Side-chain swaps in an antibody Fv directed at the core-binding domain of HI_1572

The target was the core-binding domain of the putative integrase/recombinase HI_1572 from Haemophilus influenzae: ITLDELIDKYLKEVTVTKRGKREERIRLLRLSRTPLAAISLQEIGKAHFREWRNQRLKEVSPTTVLRERSSLSALMAKTI

The starting Fv, numbered sequentially along each chain, was: VH: QVQLQESGPGLVKPSQTLSLTCSFSGFSDPYDYRWMGWIRQPSGKGLEWLAYIYLEGDTEYNPSLKSRLTISKDTSKNQVSLKITSVTAADTAVYFCARLSISPKDYWGQGTLVTVSS VL: DIQMTQSTSSLSASVGDRVTITCRASQRISGYLAWYQQKPGKAVKLLIYYTNKLPSGVPSRFSGSGSGTDYTLTISSLQQEDFATYFCQQFYTTSWTFGQGTKLEIK

Backbone model:
């Protein structure tokens, strides 16, 4: 299962009348366009996250990257 | 079955606004079309992405064309639209609507040719 | 912007041939590359993502390889339905760019 498939499952579960989650949904939708999304959860590792962070820092503040990384970490922890 | 169908004017005169509509169907869930986009291909040339729109309404545009592009959606009609202002011959291309993902869930329409000519 | 170059614009081959199509990026893209198949009047199809991953339903005669800046698509035994135009695309950045295409024609 790829990260994109995990994001898809989460968005479908959360979008059933859940309020207060719009900003998190937007962050996850943006994540689904990144190269990370094509990677299998079994293969994804520190190097992939570092590359994503380095590219994302060219576009947004470090605070925004931390929020996005936290959303990603929380999403991935729920699959356990 | 997932289907994406582009609809456009065929011919547009220079300086006018080009309007395109994408109708989509066959998705089992609203989040199956969670971001949709437009890509174009001039004759004999490569593909160029133009714009994306997310289910939540956020948009992203190709920076080189951003000042002339507007993407919008109408969820009640399952449609995504693109407008390009002040067209020139350089905007002559086949225009594709797509549900864009770098994964097995990519879906593209068949494309619609738009010619910009006097 | 990352320029994607397919040095061959047209290639002639016969059914049963082994065909390779190449794509070069203007900088390293870390394997974040996809291949698409396009036939006139038909929807564009994803053939390969992340260098060498095949979506369900794509025939196993299609394969991808490469690293850094240099990538290839291989068709191991060409079939009649494989005559089409093939594009590479980088998704290393959110400003996606595509190669110019390689048209595969029947000889």
């Amino acid at each position: 299962i790829t990260l994109d498939e995990l994001i898809d499952k989460y968005l479908k579960e959360v979008t059933v009348t859940k309020r207060g989650k719009r900003e998190e949904r937007i962050r996850l939708l943006r994540l689904s366009r990144t190269p990370l999304a094509a990677i299998s959860l079994q293969e994804i590792g520190k190097a992939h996250f570092r590359e994503w962070r380095n590219q994302r820092l060219k576009e947004v503040s470090p605070t925004t990257v931390l929020r996005e990384r936290s959303s990603l970490s929380a999403l991935m922890a729920k699959t356990i | 079955q997932v289907q994406l169908q582009e609809s456009g004017p065929g011919l547009v005169k220079p300086s006018q606004t080009l309007s395109l509509t994408c109708s989509f169907s066959g998705f089992s869930d609203p989040y199956d079309y969670r971001w949709m986009g437009w890509i174009r291909q001039p004759s004999g040339k490569g593909l160029e992405w133009l714009a994306y729109i997310y289910l939540e309404g956020d948009t992203e545009y190709n920076p080189s064309l951003k000042s002339r592009l507007t993407i919008s959606k109408d969820t009640s009609k399952n449609q995504v639209s693109l407008k390009i202002t002040s067209v020139t011959a350089a905007d002559t291309a086949v225009y594709f609507c797509a549900r864009l993902s770098i994964s097995p869930k990519d879906y593209w329409g068949q494309g619609t040719l738009v010619t910009v000519s006097s | 912007d990352i320029q994607m170059t397919q040095s061959t614009s047209s290639l002639s081959a016969s059914v049963g041939d082994r065909v390779t199509i190449t794509c070069r990026a203007s900088q390293r893209i870390s394997g974040y590359l996809a291949w698409y198949q396009q036939k006139p009047g038909k929807a564009v199809k994803l053939l390969i993502y992340y260098t060498n991953k095949l979506p369900s339903g794509v025939p196993s005669r299609f394969s991808g390889s490469g690293s850094g800046t240099d990538y290839t698509l291989t068709i191991s035994s060409l079939q009649q339905e494989d005559f089409a135009t093939y594009f590479c695309q980088q998704f290393y950045t959110t400003s996606w760019t595509f190669g110019q295409g390689t048209k595969l024609e029947i000889k």

The site was largely helical. VH faced the target's acidic Asp4 and Asp8 and a basic stretch including Arg25, Arg30 and Arg33, while VL covered target Pro35, Ala38 and Ile39 and reached Glu43 and Glu51. All structures and binding outcomes came from prediction, not measurement. Each design was built on the best so far, termed the reference.

Design 1 combined VH p.Asp29Met, p.Glu60Asp and p.Ser101Lys. The old residues, respectively, lay against target Lys12, paired with Arg33 and grazed Asp4. With these swaps, modelled binding held steady. VH Lys101 formed salt bridges with target Asp4 and Asp8, and VH Asp60 kept its pairing, but VH Met29 made no lasting contact and VH Asp32 lost its bridge to target Lys12. Gains and losses may have cancelled, and the reference stood.

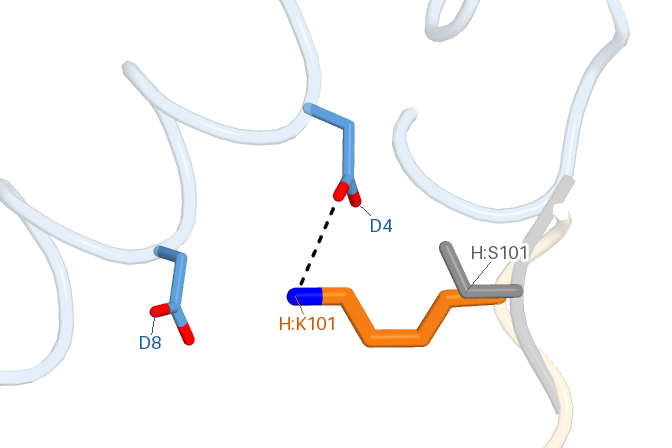
VH p.Ser101Lys beside target Asp4 and Asp8, with the old side chain gray, the new one orange and target residues blue. Here and below, any dashes link polar atoms that lie close in one sampled model; the discussion ignores those that don't recur across predictions.

Design 2 introduced VH p.Glu60Trp and p.Lys105Arg, replacing the salt-bridge partners of target Arg33 and Asp8. The predicted effect on affinity was detrimental. No reliable pose emerged, so the cost of exchanging an acid for a bulky ring remained conjecture.

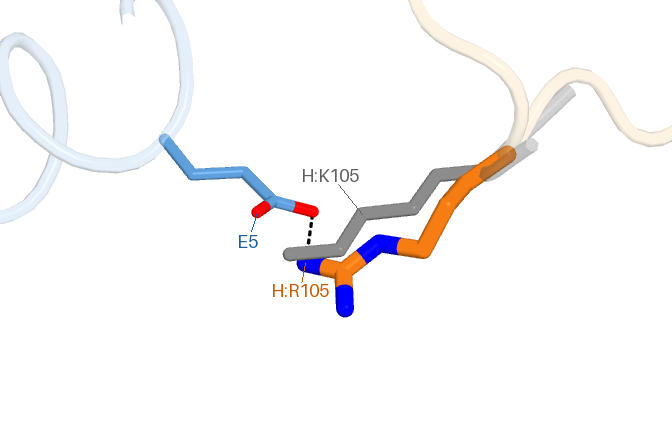
VH p.Lys105Arg with target Glu5, the old binder superimposed on the new pose.

Design 3 joined VH p.Ser103Ala to VL p.Gly31Asn and p.Phe91Tyr. The serine had hydrogen-bonded to target Asp4, the glycine had no stable contact, and the phenylalanine had rested on target Pro35 and Ala38. Under these swaps, computed affinity moved downward. The complex was too uncertain to show why.

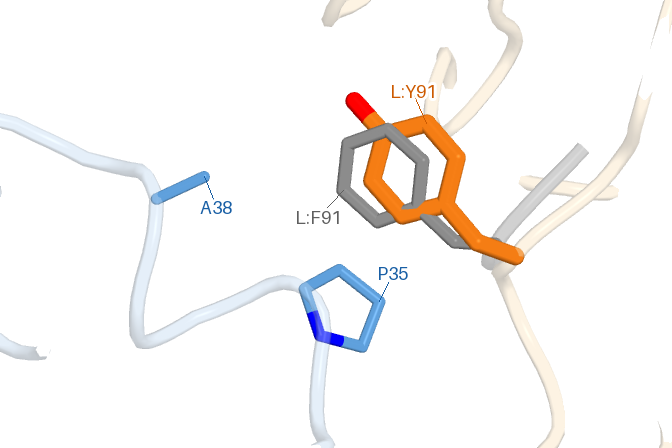
VL p.Phe91Tyr with target Pro35 and Ala38.

Design 4 carried VH p.Arg34Tyr and p.Asp58Trp. The arginine had bridged target Asp4 and Asp8 and touched Leu29; the aspartate had paired with target Arg30. When these were tried, predicted binding dropped. The Fv could not be placed confidently, plausibly because neutral rings cannot replace charge pairs.

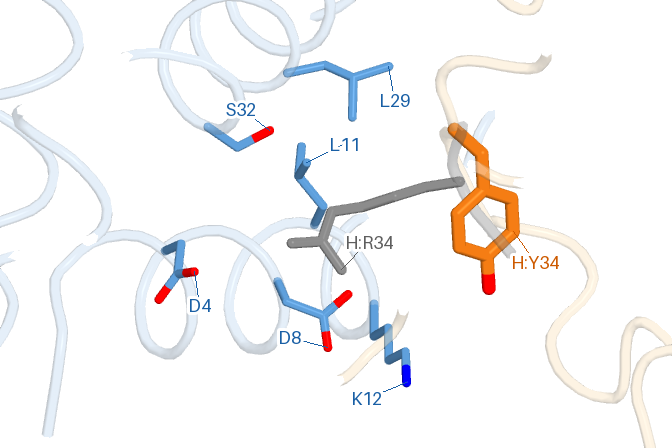
VH p.Arg34Tyr among target Asp4, Asp8, Leu11, Lys12, Leu29 and Ser32.

Design 5 comprised VH p.Ile102Gln and p.Ser103Ala. The isoleucine had only brushed target Ala38, while the serine had bonded to target Asp4. The expected effect on affinity was strongly beneficial, and this became the reference. VH Gln102 hydrogen-bonded to the backbone of target Arg33 and fitted against that residue, Thr34, Pro35, Ala37 and Ala38, whereas VH Ala103 made only marginal contact. Glutamine's reach and polar amide probably explained the gain, although neither swap was tested alone.

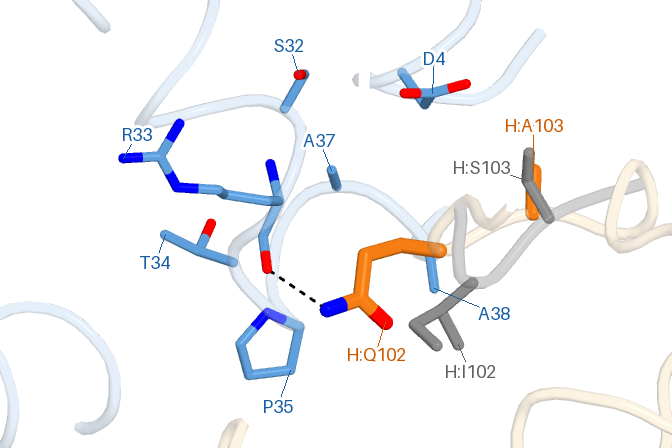
VH p.Ile102Gln and p.Ser103Ala with target Asp4, Arg33, Thr34, Pro35, Ala37 and Ala38.

Design 6 combined VH p.Tyr31Trp and p.Trp35Asn with VL p.Tyr32Leu. VH Tyr31 had contacted target Leu11, Lys12, Arg25 and Leu29; VH Trp35, target Arg33; and VL Tyr32, target Pro35 and Ile39. Under this combination, modelled affinity moved sharply downward. No dependable pose resulted, perhaps because three aromatic contacts were disturbed at once.

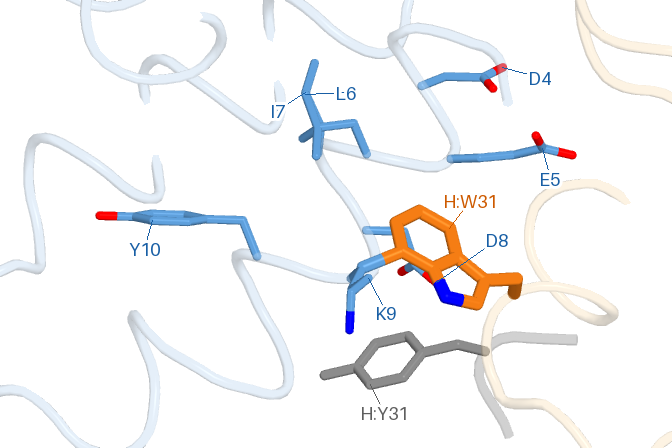
VH p.Tyr31Trp with target Asp4 through Tyr10, the old binder superimposed on the new pose.

Design 7 made VH p.Arg34Thr and p.Tyr54Asp with VL p.Ser30Asn. The old residues, respectively, bridged target Asp4 and Asp8, leaned on Arg33 and skimmed Glu51. With these swaps, predicted binding fell steeply. The new contacts were unresolved, but removing a positive charge beside two acids was a likely contributor.

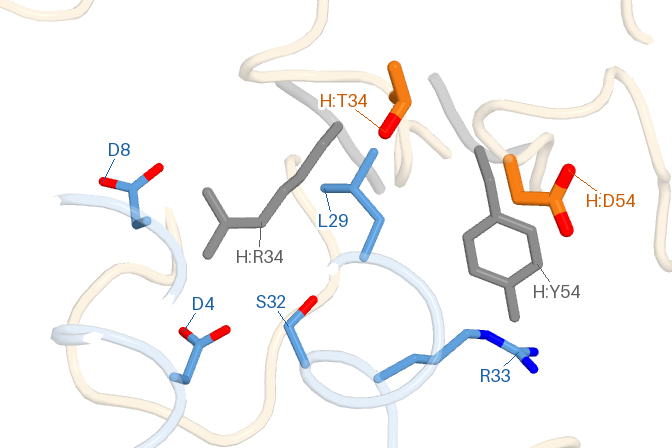
VH p.Arg34Thr and p.Tyr54Asp with target Asp4, Asp8, Leu29, Ser32 and Arg33.

Design 8 introduced VH p.Asp29Ser, p.Pro30Glu and p.Glu60Asp. Of the old residues, only VH Asp29 had a steady contact in the reference, with target Lys12. The computed effect on affinity was slightly beneficial, and all three swaps were carried forward. VH Ser29 kept that contact, VH Asp60 stayed unengaged, and target Arg25 gained a salt bridge from VH Glu30 and a hydrogen bond from VH Tyr31. Complementing this arginine may have helped a little.

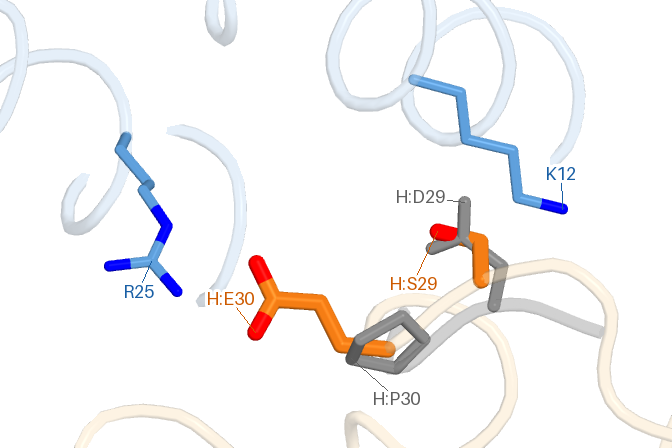
VH p.Asp29Ser and p.Pro30Glu beside target Lys12 and Arg25.

Design 9 joined VH p.Arg34Phe and p.Lys105His to VL p.Tyr92Leu. The arginine had held target Asp4 and Asp8, the lysine had touched target Glu5, and the tyrosine had hydrogen-bonded to target Glu51 and Gln55. Under these swaps, predicted affinity moved far downward. No trustworthy pose was obtained; phenylalanine and leucine presumably suffered from lacking the polar groups they replaced.

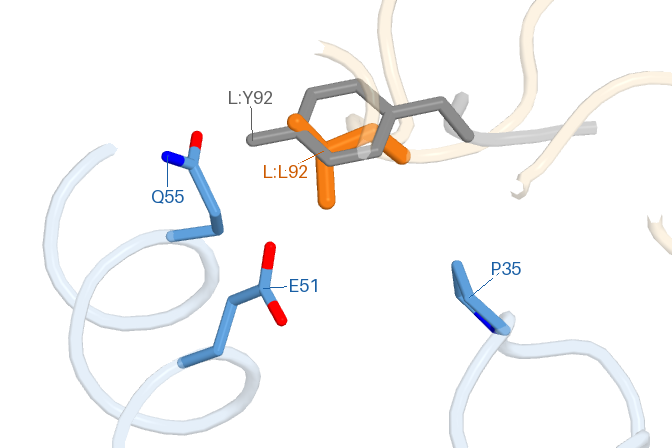
VL p.Tyr92Leu with target Pro35, Glu51 and Gln55.

Design 10 carried VH p.Pro104Ser and p.Asp106Arg with VL p.Phe91Gln. Only the phenylalanine had consistently touched the target, at Pro35 and Ala38. When these were tried, modelled binding rose, giving a new reference. VL Gln91 scarcely reached those residues, and neither new VH residue engaged the target. The contacts did not explain the gain, though altered conformation of the third VH loop was a possibility.

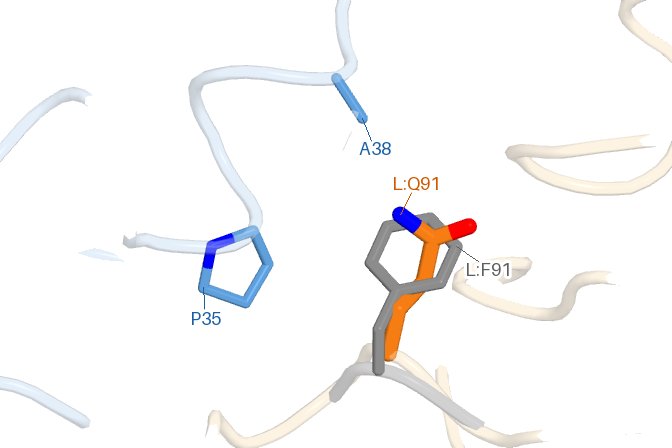
VL p.Phe91Gln with target Pro35 and Ala38.

Design 11 comprised VH p.Ser29Trp, p.Arg34Tyr and p.Gln102His, at positions that had engaged target Lys12, the Asp4 and Asp8 pair, and the Arg33 to Ala38 segment. The expected effect on affinity was severely detrimental. The pose shifted, leaving VH Trp29 and Tyr34 without stable contacts. VH His102 kept the backbone bond but lost target Ala37 and Ala38. The missing salt bridges again offered a likely cause.

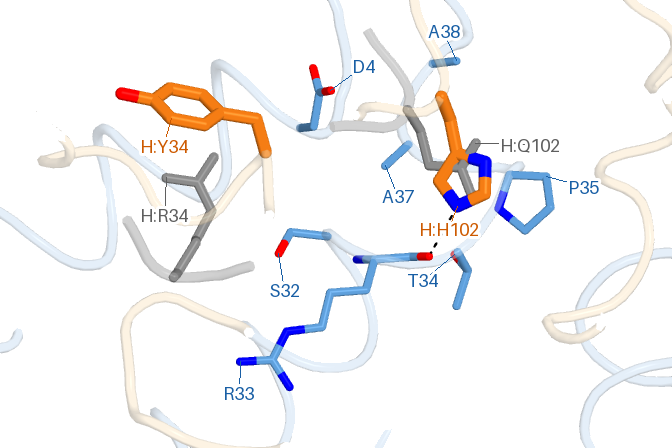
VH p.Gln102His and p.Arg34Tyr with target Asp4, Ser32 through Pro35, Ala37 and Ala38.

Design 12 made VL p.Tyr32Leu, p.Lys53Asn and p.Tyr92His. The old residues, respectively, covered target Pro35 and Ile39, paired with Glu43 and bonded to Glu51. Under these swaps, computed affinity hardly moved, and the reference stood. VL Leu32 retained target Pro35 and VL His92 still bonded to target Glu51, while the salt bridge disappeared. This side of the interface appeared comparatively tolerant.

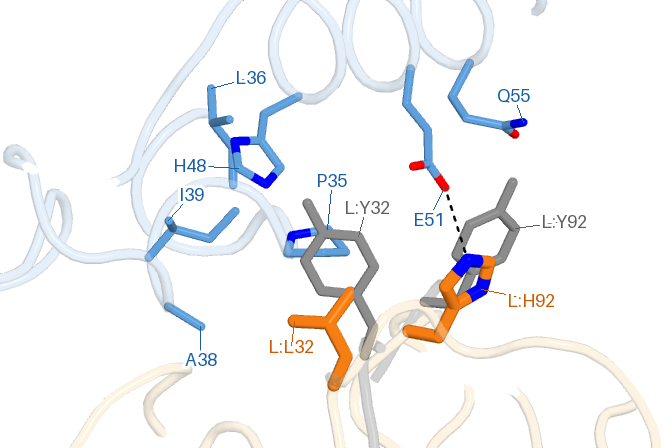
VL p.Tyr32Leu and p.Tyr92His with target residues including Pro35, Ile39, His48 and Glu51.

Design 13 combined VH p.Tyr31Gln and p.Gln102Tyr. The tyrosine had spanned target Leu11, Lys12, Thr15, Arg25 and Leu29, and the glutamine had bonded to the target Arg33 backbone. With this exchange, predicted binding dropped. VH Gln31 reached only target Leu11 and, by a hydrogen bond, Thr15; VH Tyr102 preserved the packing but not the backbone bond. Either loss could have been responsible.

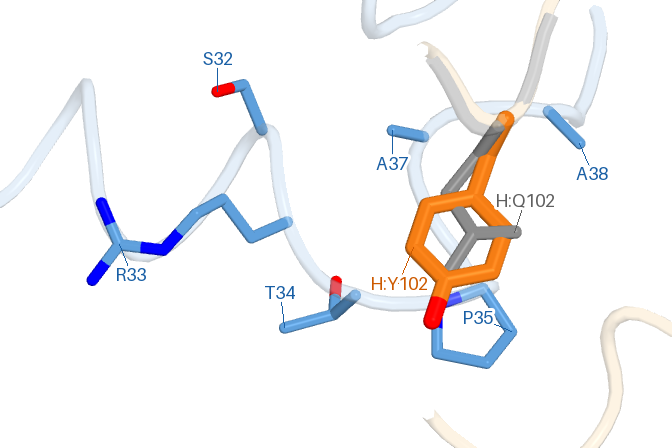
VH p.Gln102Tyr with target Ser32 through Pro35, Ala37 and Ala38.

Design 14 restored two starting residues through VH p.Ser29Asp and p.Glu30Pro. The serine had touched target Lys12, while the glutamate by then merely grazed target Thr15. No appreciable effect on affinity was expected, and the reference was retained. VH Asp29 still met target Lys12 and VH Pro30 was unengaged, suggesting that these two choices mattered little.

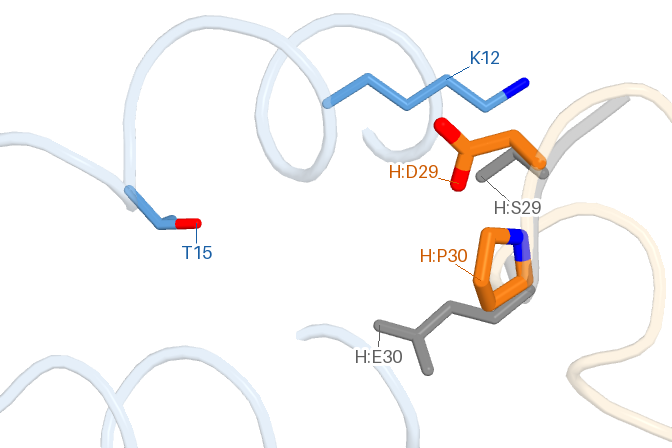
VH p.Ser29Asp and p.Glu30Pro beside target Lys12 and Thr15.

Design 15 joined VH p.Arg34Tyr and p.Gln102Trp to VL p.Gln91Val. The old residues, respectively, bridged target Asp4 and Asp8, lay along the Arg33 to Ala38 segment, and brushed Pro35 and Ala38. Under these swaps, modelled affinity moved steeply downward. VH Trp102 bonded to the backbone of target Ser32, Arg33 and Thr34, and VL Val91 grazed target Pro35, but VH Tyr34 met only target Ser32. Extra hydrogen bonds apparently could not offset the lost charge pairing.

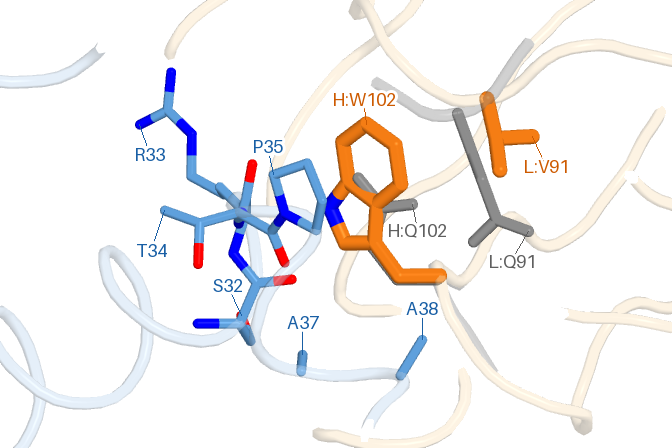
VH p.Gln102Trp and VL p.Gln91Val with target Ser32 through Pro35, Ala37 and Ala38.

Design 10 was therefore the best overall, with a confidently modelled interface and predicted binding far above the start. It carried VH p.Asp29Ser, p.Pro30Glu, p.Glu60Asp, p.Ile102Gln, p.Ser103Ala, p.Pro104Ser and p.Asp106Arg, and VL p.Phe91Gln: VH: QVQLQESGPGLVKPSQTLSLTCSFSGFSSEYDYRWMGWIRQPSGKGLEWLAYIYLEGDTDYNPSLKSRLTISKDTSKNQVSLKITSVTAADTAVYFCARLSQASKRYWGQGTLVTVSS VL: DIQMTQSTSSLSASVGDRVTITCRASQRISGYLAWYQQKPGKAVKLLIYYTNKLPSGVPSRFSGSGSGTDYTLTISSLQQEDFATYFCQQQYTTSWTFGQGTKLEIK

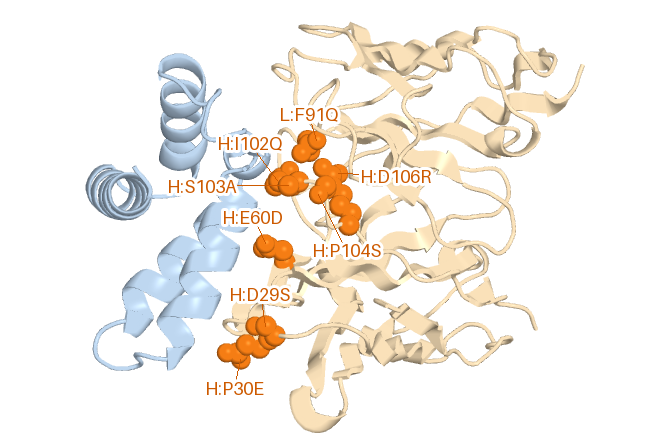
The final complex, with the target pale blue, the Fv pale orange and side chains differing from the start as orange spheres.

The predictions favored arginine at VH 34, facing target Asp4 and Asp8, and glutamine at VH 102, reaching the target Arg33 backbone. Every design that replaced either fared worse, although always alongside other swaps. The best design also kept tyrosine at VH 31 over target Leu11 and Leu29, aromatics at VH 35 and 54 against target Arg33, and an acid at VH 58 opposite target Arg30. VH 29 and 30 and VL 32, 53 and 92 allowed some latitude, and VL 91 did not need a ring. The models chiefly disfavored combinations that traded complementary VH charges for neutral or bulky side chains, or that disturbed the aromatic packing of VH.